# Mutations at the interface of a nanobody and an antibiotic biosynthesis monooxygenase

The starting design was a 120-residue nanobody modelled against a largely helical surface of its target, an antibiotic biosynthesis monooxygenase from Rhodospirillaceae. All structures and binding outcomes described here were computed, not measured.

Target sequence: MFVAMNRFKVLADQAPAFEAIWRGREGRLGRQPGFLSFHLLRGPAAEGHVLYVSHACWRTEADFEAWAHSEAFAAAHRNGGQTRALLSEGPQFEGFTVVLTEGEDGSA

Starting nanobody: EVQLAESGGGLVEPGGSLRLSCAASGRTISNYSVGWGRQAPGKQRELVATISRKGKPHYVDSVKGRFTISRDNAKNTVYLQMNSLKPEDTAVYYCNAAQLDDAWLQYLSWGQGTQVTVSS

Here is the predicted structure of the unmutated complex.
């Protein structure tokens, strides 16, 4: 399992607009091969910004890479200028291989 | 803005080899995942291989063991080494670059491509 995360430093007065862009986006990931889940996370407020993290789980890193080079990815990014105006600085991407999983009942 | 130029295509006999290049300009490619795709006449474009920012390659089953993708960040270039070429590898080959979570970077559309023809 592979987890893709992106950190966004959103201008504090733009947090509602940032969330609205994500709620209104089209081309949901649910139809992509190997996609498992997506969350947009709101973190703490600090000095003029609120931290956000996009958190996406994929069956494999290869599935994530295939999506990143797809027309579905291109369509999702055609409106990227709307998001950029709301950030104090650019997003930071990190990819992670899952090495341990535990469910609600303690099962892995 | 990143611009990509494909080169290295040509005519080759079955079993032969070619090395394709995807040269980037405008920005360093070190922050991008790079993919190679191909489109045969009358077919949809298909992904062939990708290489992550950290150099981890991925291949589709039809080219595993024959194709090798690599990157040289110092030359701002990604390569596709194609060995043991078959007639079904005949296509126009394209590259693109992606940064998944950079909402203001433009998706780089596939360029003009480079023709690879495998024929006896």
């Amino acid at each position: 399992m592979f987890v893709a995360m992106n950190r966004f430093k959103v201008l504090a007065d733009q947090a509602p607009a940032f969330e609205a862009i994500w709620r209104g986006r089209e081309g949901r990931l649910g139809r992509q091969p190997g996609f498992l889940s997506f969350h947009l996370l709101r973190g703490p407020a600090a000095e003029g910004h609120v931290l956000y993290v996009s958190h996406a789980c994929w069956r494999t890193e290869a599935d994530f890479e295939a999506w990143a080079h797809s027309e579905a990815f291109a369509a999702a990014h055609r409106n990227g200028g709307q998001t950029r105006a709301l950030l104090s600085e650019g997003p930071q991407f990190e990819g992670f291989t899952v090495v341990l999983t535990e469910g609600e009942d303690g099962s892995a | 803005e990143v611009q990509l130029a494909e080169s290295g295509g040509g005519l080759v006999e079955p079993g032969g080899s070619l090395r394709l290049s995807c040269a980037a300009s405008g920005r360093t490619i070190s922050n991008y995942s790079v993919g190679w795709g191909r489109q045969a006449p009358g077919k949809q474009r298909e992904l062939v291989a990708t290489i992550s920012r950290k150099g981890k390659p991925h291949y589709v089953d039809s080219v595993k063991g024959r194709f090798t993708i690599s990157r040289d960040n110092a030359k701002n270039t990604v390569y596709l080494q194609m060995n043991s070429l078959k007639p079904e590898d005949t296509a126009v080959y394209y590259c693109n670059a992606a940064q998944l979570d950079d909402a203001w970077l433009q998706y780089l559309s596939w360029g003009q491509g480079t023709q690879v023809t495998v024929s006896s």

Numbering is sequential along each chain rather than by an antibody scheme, and residues are the nanobody's unless labelled as the target's. In CDR1, S33 hydrogen-bonded to target E65 and H69. K56 in CDR2 formed a salt bridge with target E61, as did framework R45 with target E71. In CDR3, N96 hydrogen-bonded to target H69, and L100 lay against target F64, F73 and F93.

Each trial mutated the best design so far, called the template, and was compared with it.

## Trial 1: G35E and D101R

G35 in CDR1 grazed target H69, and D101 in CDR3 rested on target F93. The predicted effect of the two mutations was to reduce binding, and the template was kept. No reliable pose emerged. Long, charged side chains may fit poorly beside these rings, but neither mutation was tested alone.

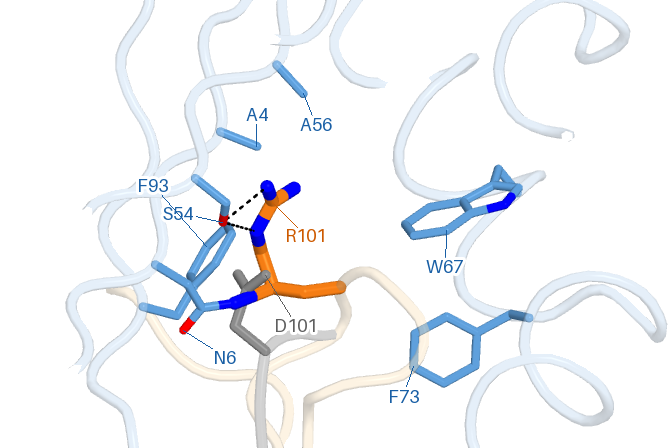
D101R near target N6, W67 and F93, with the old side chain gray, the new one orange and target residues blue. These views use one predicted model apiece and draw its polar contacts as dashes; the text counts only contacts that most of the models share.

## Trial 2: G35R and Y107E

G35 lay at the edge of target H69, while Y107 in CDR3 contacted target A74. Once both mutations were introduced, the modelled interaction weakened, and they were dropped. The variant could not be placed confidently, leaving crowding at 35 and loss of the tyrosine ring as possible causes.

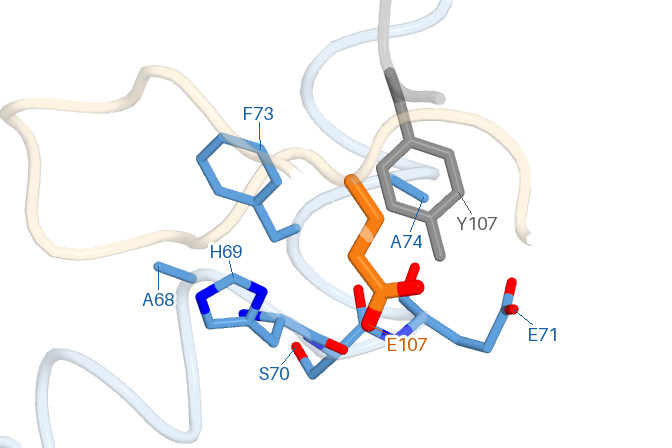
Y107E beside target E71, F73 and A74.

## Trial 3: Q106G

Q106 in CDR3 had no consistent contact with the target. The predicted affinity conferred by Q106G exceeded that of the template, and the mutation was carried forward. G106 lightly touched target F73 and H77, while R45 lost its salt bridge to target E71. Removing the side chain may have let the loop settle closer to the helix.

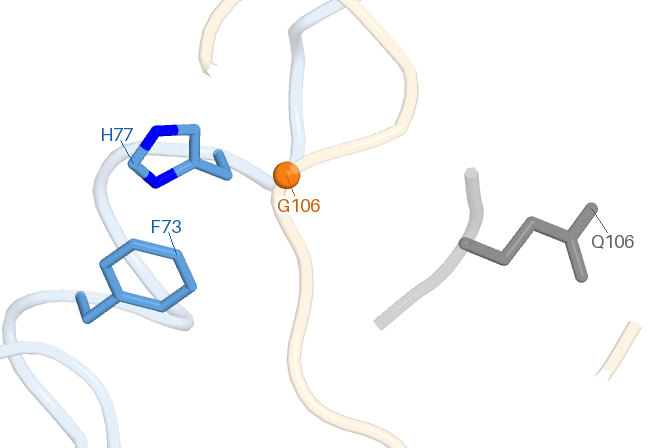
Q106G beside target F73 and H77.

## Trial 4: S33K

S33 formed hydrogen bonds with target E65 and H69. S33K was a large loss for predicted binding and was rejected. No dependable pose was obtained. Although lysine complements glutamate in charge, it was probably too long for a site occupied by a small hydroxyl side chain.

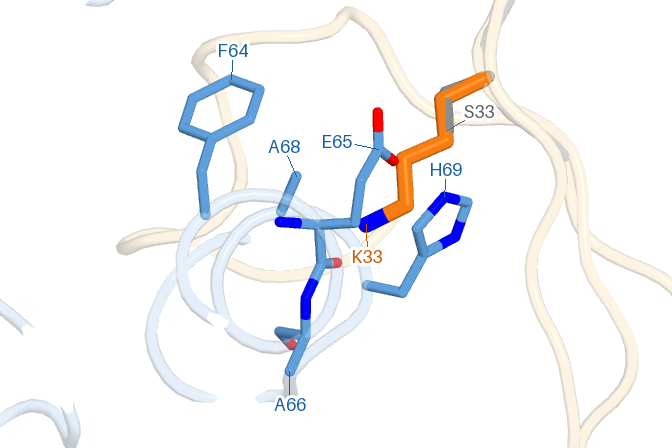
S33K near target E65, A68 and H69.

## Trial 5: G106E

G106 brushed target F73 and H77. With G106E, the target was expected to be held more weakly, so glycine stayed. The pose was uncertain, but the result fitted the idea that a long side chain here, whether glutamine or glutamate, hinders the loop's approach.

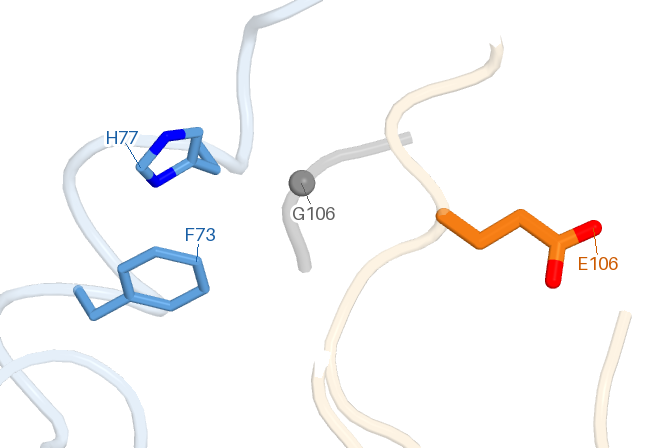
G106E next to target F73 and H77.

## Trial 6: W104N

W104 in CDR3 lay against target P91. Once W104N was made, the computed interaction was strengthened, and this variant became the template. N104 contacted target G80, while A98 gained packing with target F73, and D101 with target Q92 and F93. Removing the bulky indole probably allowed neighbouring residues to seat better.

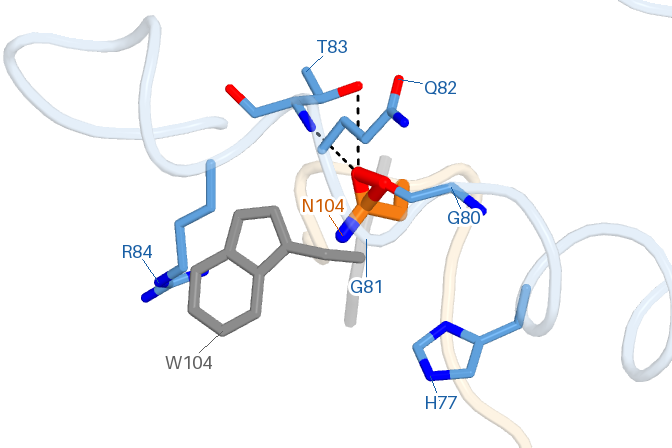
W104N near target H77, G80 and R84.

## Trial 7: S33G, S52D and D102H

S33 hydrogen-bonded to target E65 and H69, S52 in CDR2 skimmed target E61 and E65, and D102 in CDR3 just reached target H77 and P91. Together the mutations greatly reduced predicted binding and were discarded. No pose was trustworthy. Loss of the S33 hydroxyl or repulsion between D52 and the target glutamates could have contributed.

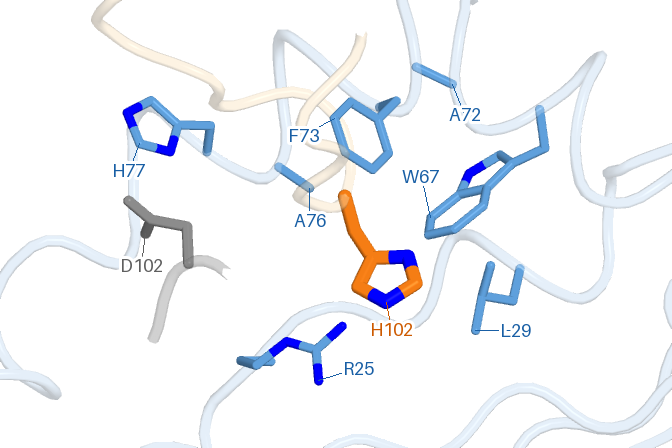
D102H near target W67, F73 and H77.

## Trial 8: A103L

A103 in CDR3 sat against target T83, R84 and P91. Once A103L was introduced, the predicted interaction weakened sharply, and the template stood. L103 contacted target F8 and T83, but N104 lost target G80, L105 lost target W22, and the G106 backbone lost its hydrogen bond to target H77. In this template, the larger side chain apparently displaced the adjoining loop.

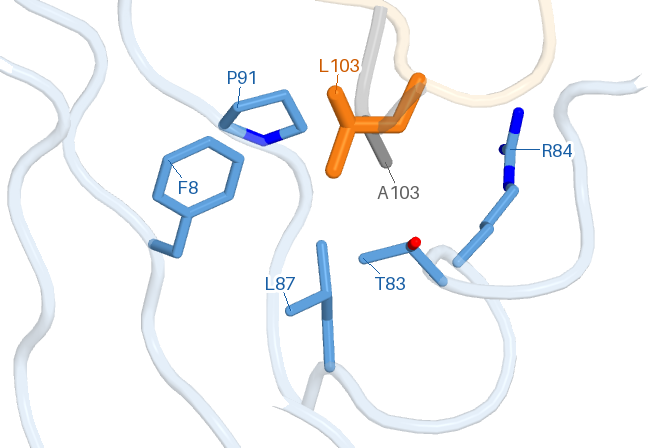
A103L among target F8, T83, R84 and P91.

## Trial 9: G35A, Q99R and A103L

G35 grazed target H69, Q99 in CDR3 grazed target F73, and A103 contacted target T83, R84 and P91. The computed affinity of the triple variant exceeded that of the template, and all three mutations were kept.

A35 packed against target H69, R99 lightly touched target F73 and H77, and L103 met target G80, T83, R84 and P91. L100 gained target W67, and Y107 gained target F73 and A74. Packing was lost between T50 and target H69, R53 and target F93, and N104 and target G80. Because A103L alone had fared badly, one or both partners probably helped accommodate the leucine.

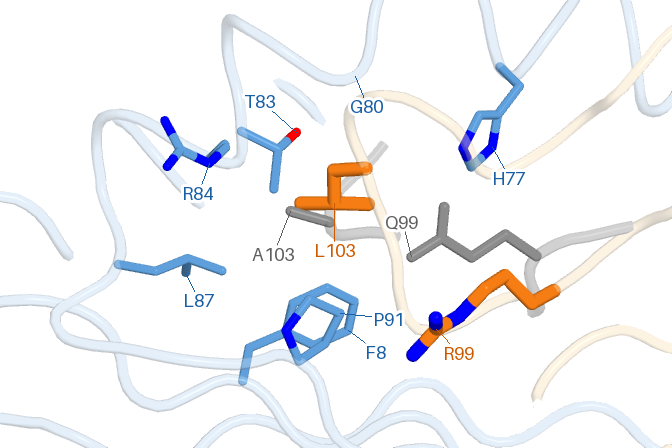
A103L and Q99R with target H77, G80, T83, R84 and P91.

## Trial 10: L103R and Y107K

L103 lay among target G80, T83, R84 and P91, and Y107 covered target F73 and A74. This pair was a large loss for modelled binding and was not adopted. R103 retained only target P91, and K107 made no stable contact. L108 reached target A74, but A98 lost target A68 and F73. Cationic side chains seemed poor substitutes for nonpolar and aromatic packing, though their separate effects were unresolved.

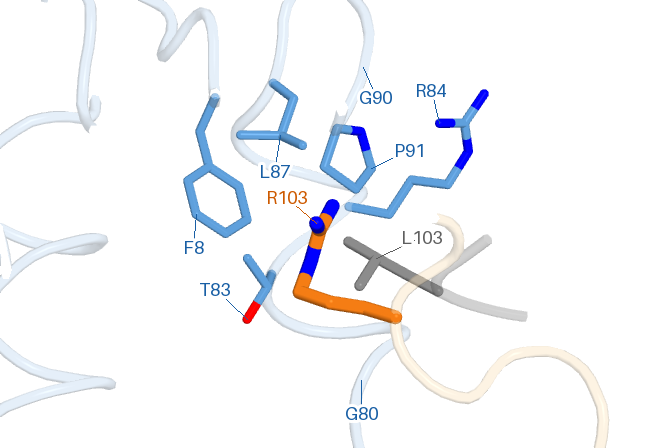
L103R near target F8, R84 and P91.

## Trial 11: L103A

This reversal shortened L103, which contacted target G80, T83, R84 and P91. With alanine restored, the target was predicted to be held more weakly, so leucine remained. A103 made only glancing contact with target H77, G80, G81, R84 and P91. With A35 and R99 present, leucine therefore appeared to fill space that alanine could not.

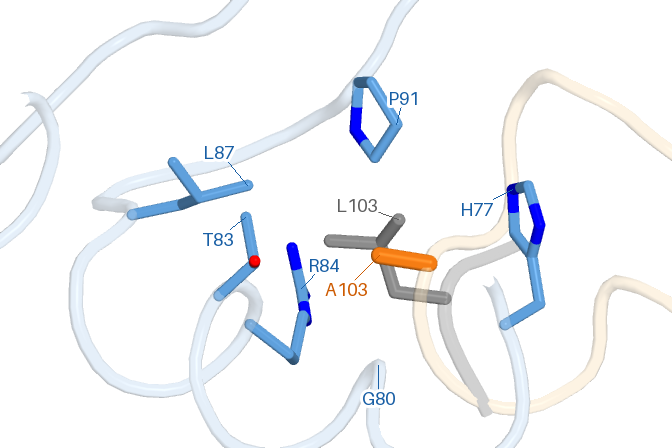
L103A beside target G80, T83, R84 and P91.

## Trial 12: A35S and A97F

A35 rested on target H69, which A97 in CDR3 only brushed. Once both mutations were made, the computed interaction was severely undermined, and both alanines were retained. The variant had no reliable pose. Added polarity at 35 or bulk at 97 may have disturbed the fit around target H69.

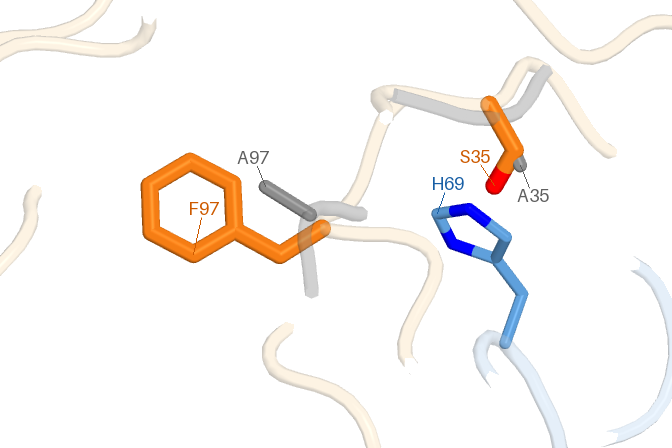
A35S and A97F around target H69.

## Trial 13: H58Y

H58 in CDR2 lay against target E61 and A62. The predicted effect of H58Y was to reduce binding, and histidine was kept. Y58 preserved both contacts, added a hydrogen bond to target E61 and reached target E65. These contacts did not explain the decline.

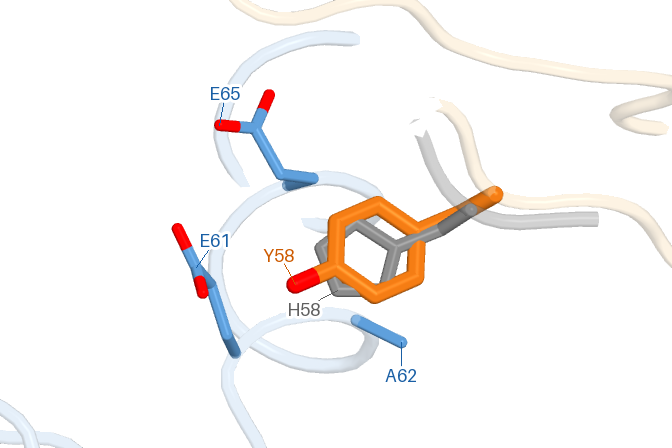
H58Y beside target E61, A62 and E65.

## Trial 14: T50K

T50 in CDR2 packed against target E65. Once T50K was introduced, the modelled interaction weakened greatly, and the template was unchanged. The complex could not be modelled with confidence. As at position 33, lack of room probably outweighed any attraction between lysine and glutamate.

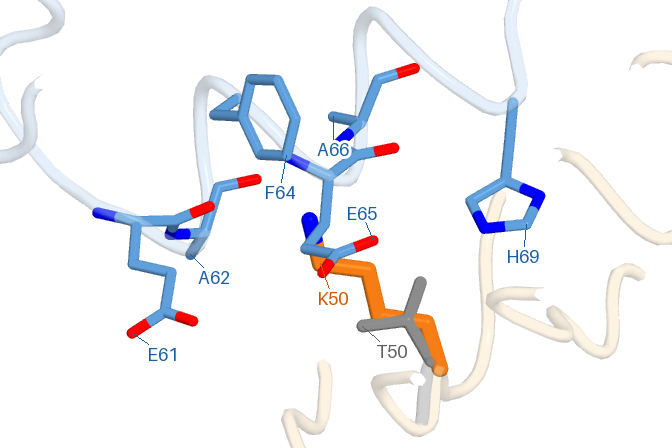
T50K near target E61, E65 and H69.

## Trial 15: N104V and L108I

N104 skimmed target H77 and R84, whereas L108 in CDR3 had no persistent contact. The predicted affinity conferred by the pair exceeded that of the template, and both were carried forward. V104 packed against target R84, and I108 still lacked a steady contact. R53 lost its hydrogen bond to the backbone of target F93, and D101 lost its packing on that residue. Valine's new contact was a plausible source of the gain, but an indirect effect of I108 could not be excluded.

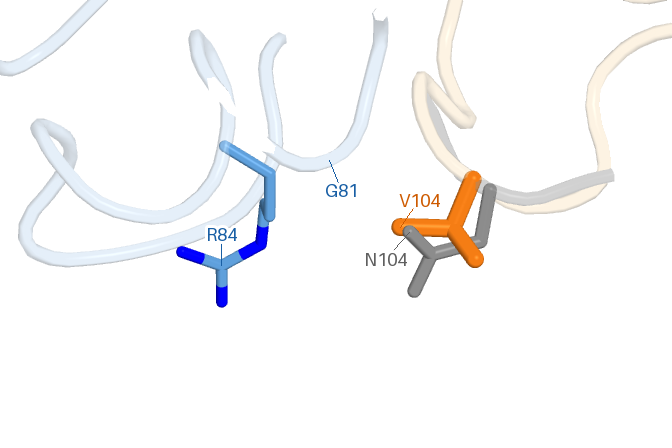
N104V beside target G81 and R84.

## Trial 16: A98Y

A98 in CDR3 nestled against target A68 and F73. A98Y was a large loss for computed binding and was rejected. No credible pose resulted. The space that held a methyl group was probably too small for a phenol ring.

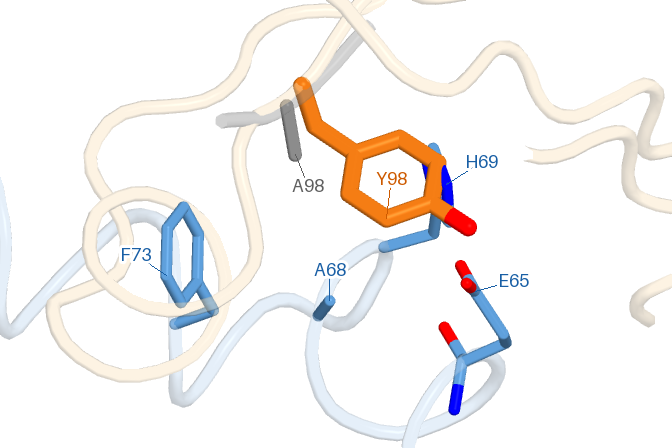
A98Y near target A68, H69 and F73.

## Trial 17: A35S and Y107D

A35 contacted target H69, and Y107 spanned target F73, A74 and H77. With these mutations, the target was expected to be held far more weakly, so neither was kept. The pose was unresolved. Aspartate probably could not replace tyrosine's broad surface, although the serine may also have contributed.

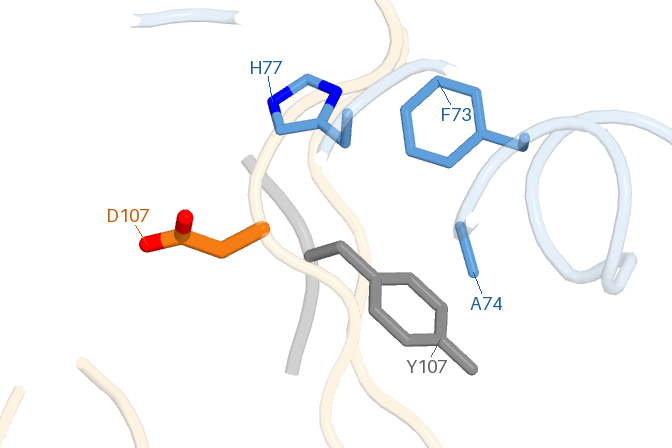
Y107D beside target F73, A74 and H77.

## Trial 18: S33V and A35D

S33 hydrogen-bonded to target E65 and H69, and A35 rested on the same histidine. Once both mutations were made, the predicted interaction was badly undermined, and the template stood. No dependable pose was found. Valine lacks a hydroxyl and aspartate would bring charge into a tight space, so either could have been responsible.

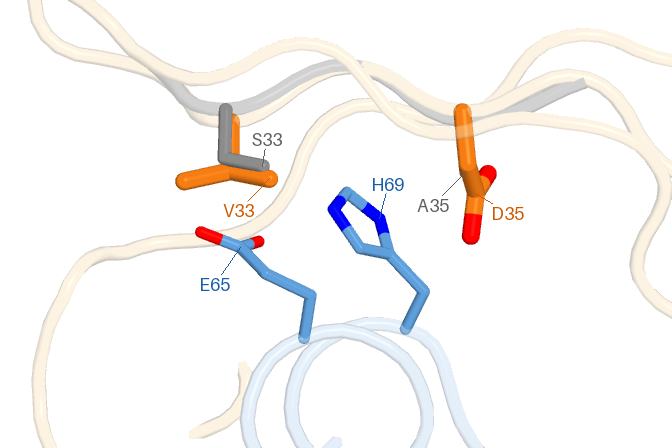
S33V and A35D near target E65 and H69.

## Trial 19: H58Y, A98V and L103A

H58 contacted target E61 and A62, and A98 target A68 and F73. L103 lay among target F8, G80, T83, R84 and P91, with its backbone hydrogen-bonded to target H77. The combination greatly reduced predicted binding and was discarded.

Y58 retained only target A62, V98 contacted target A68, H69 and F73, and A103 merely grazed target H77 and G80. L100 also lost target W67. H58Y and L103A had each been unfavorable alone, so their costs may have accumulated. The share of A98V was unknown.

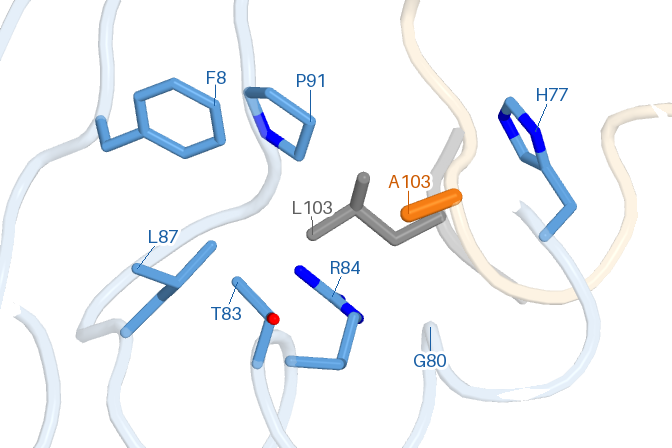
L103A among target F8, H77, G80, T83 and R84.

## The final design

The best design was the variant from trial 15, carrying G35A, Q99R, A103L, W104V, Q106G and L108I relative to the start. Its predicted binding was far better than that of the starting nanobody, and its interface was modelled with confidence.

Final nanobody: EVQLAESGGGLVEPGGSLRLSCAASGRTISNYSVAWGRQAPGKQRELVATISRKGKPHYVDSVKGRFTISRDNAKNTVYLQMNSLKPEDTAVYYCNAARLDDLVLGYISWGQGTQVTVSS

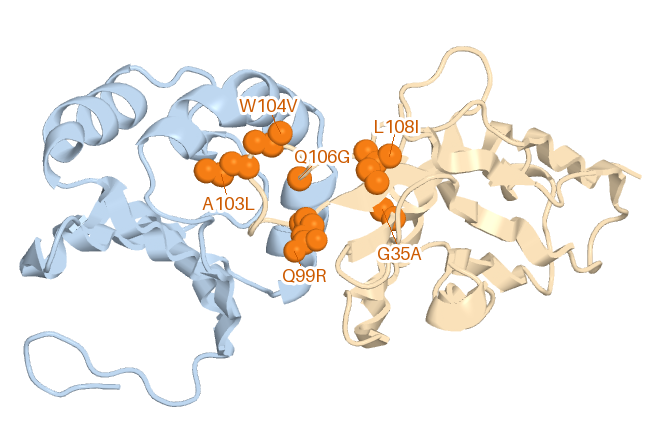
The final complex, with the target pale blue, the nanobody pale orange and side chains that differ from the start as orange spheres.

## What the target wants from a binder

The predictions favored compact residues facing the target helix around E65, A68 and H69. S33 and N96 supplied hydrogen bonds, while A35, T50 and A98 packed closely. Nearby, K56 paired with target E61, and histidine was preferred to tyrosine at 58.

Further along CDR3, they favored nonpolar and aromatic packing: L100 against target F64, W67, F73 and F93; L103 between target F8, T83, R84 and P91; V104 on target R84; and Y107 across target F73, A74 and H77. Glycine suited position 106, whose backbone joined those of D102 and L103 in hydrogen-bonding to target H77. Leucine at 103 helped only in the background containing A35 and R99. K56, N96 and L100 were never mutated, so their roles rested on modelled contacts alone.

The predictions argued against lysine at 33 or 50 despite the nearby target glutamates, against tyrosine at 98 or tryptophan at 104, and against glutamine or glutamate at 106. Charged residues at 35, 103 and 107 also appeared best avoided, although they were tested only alongside other mutations.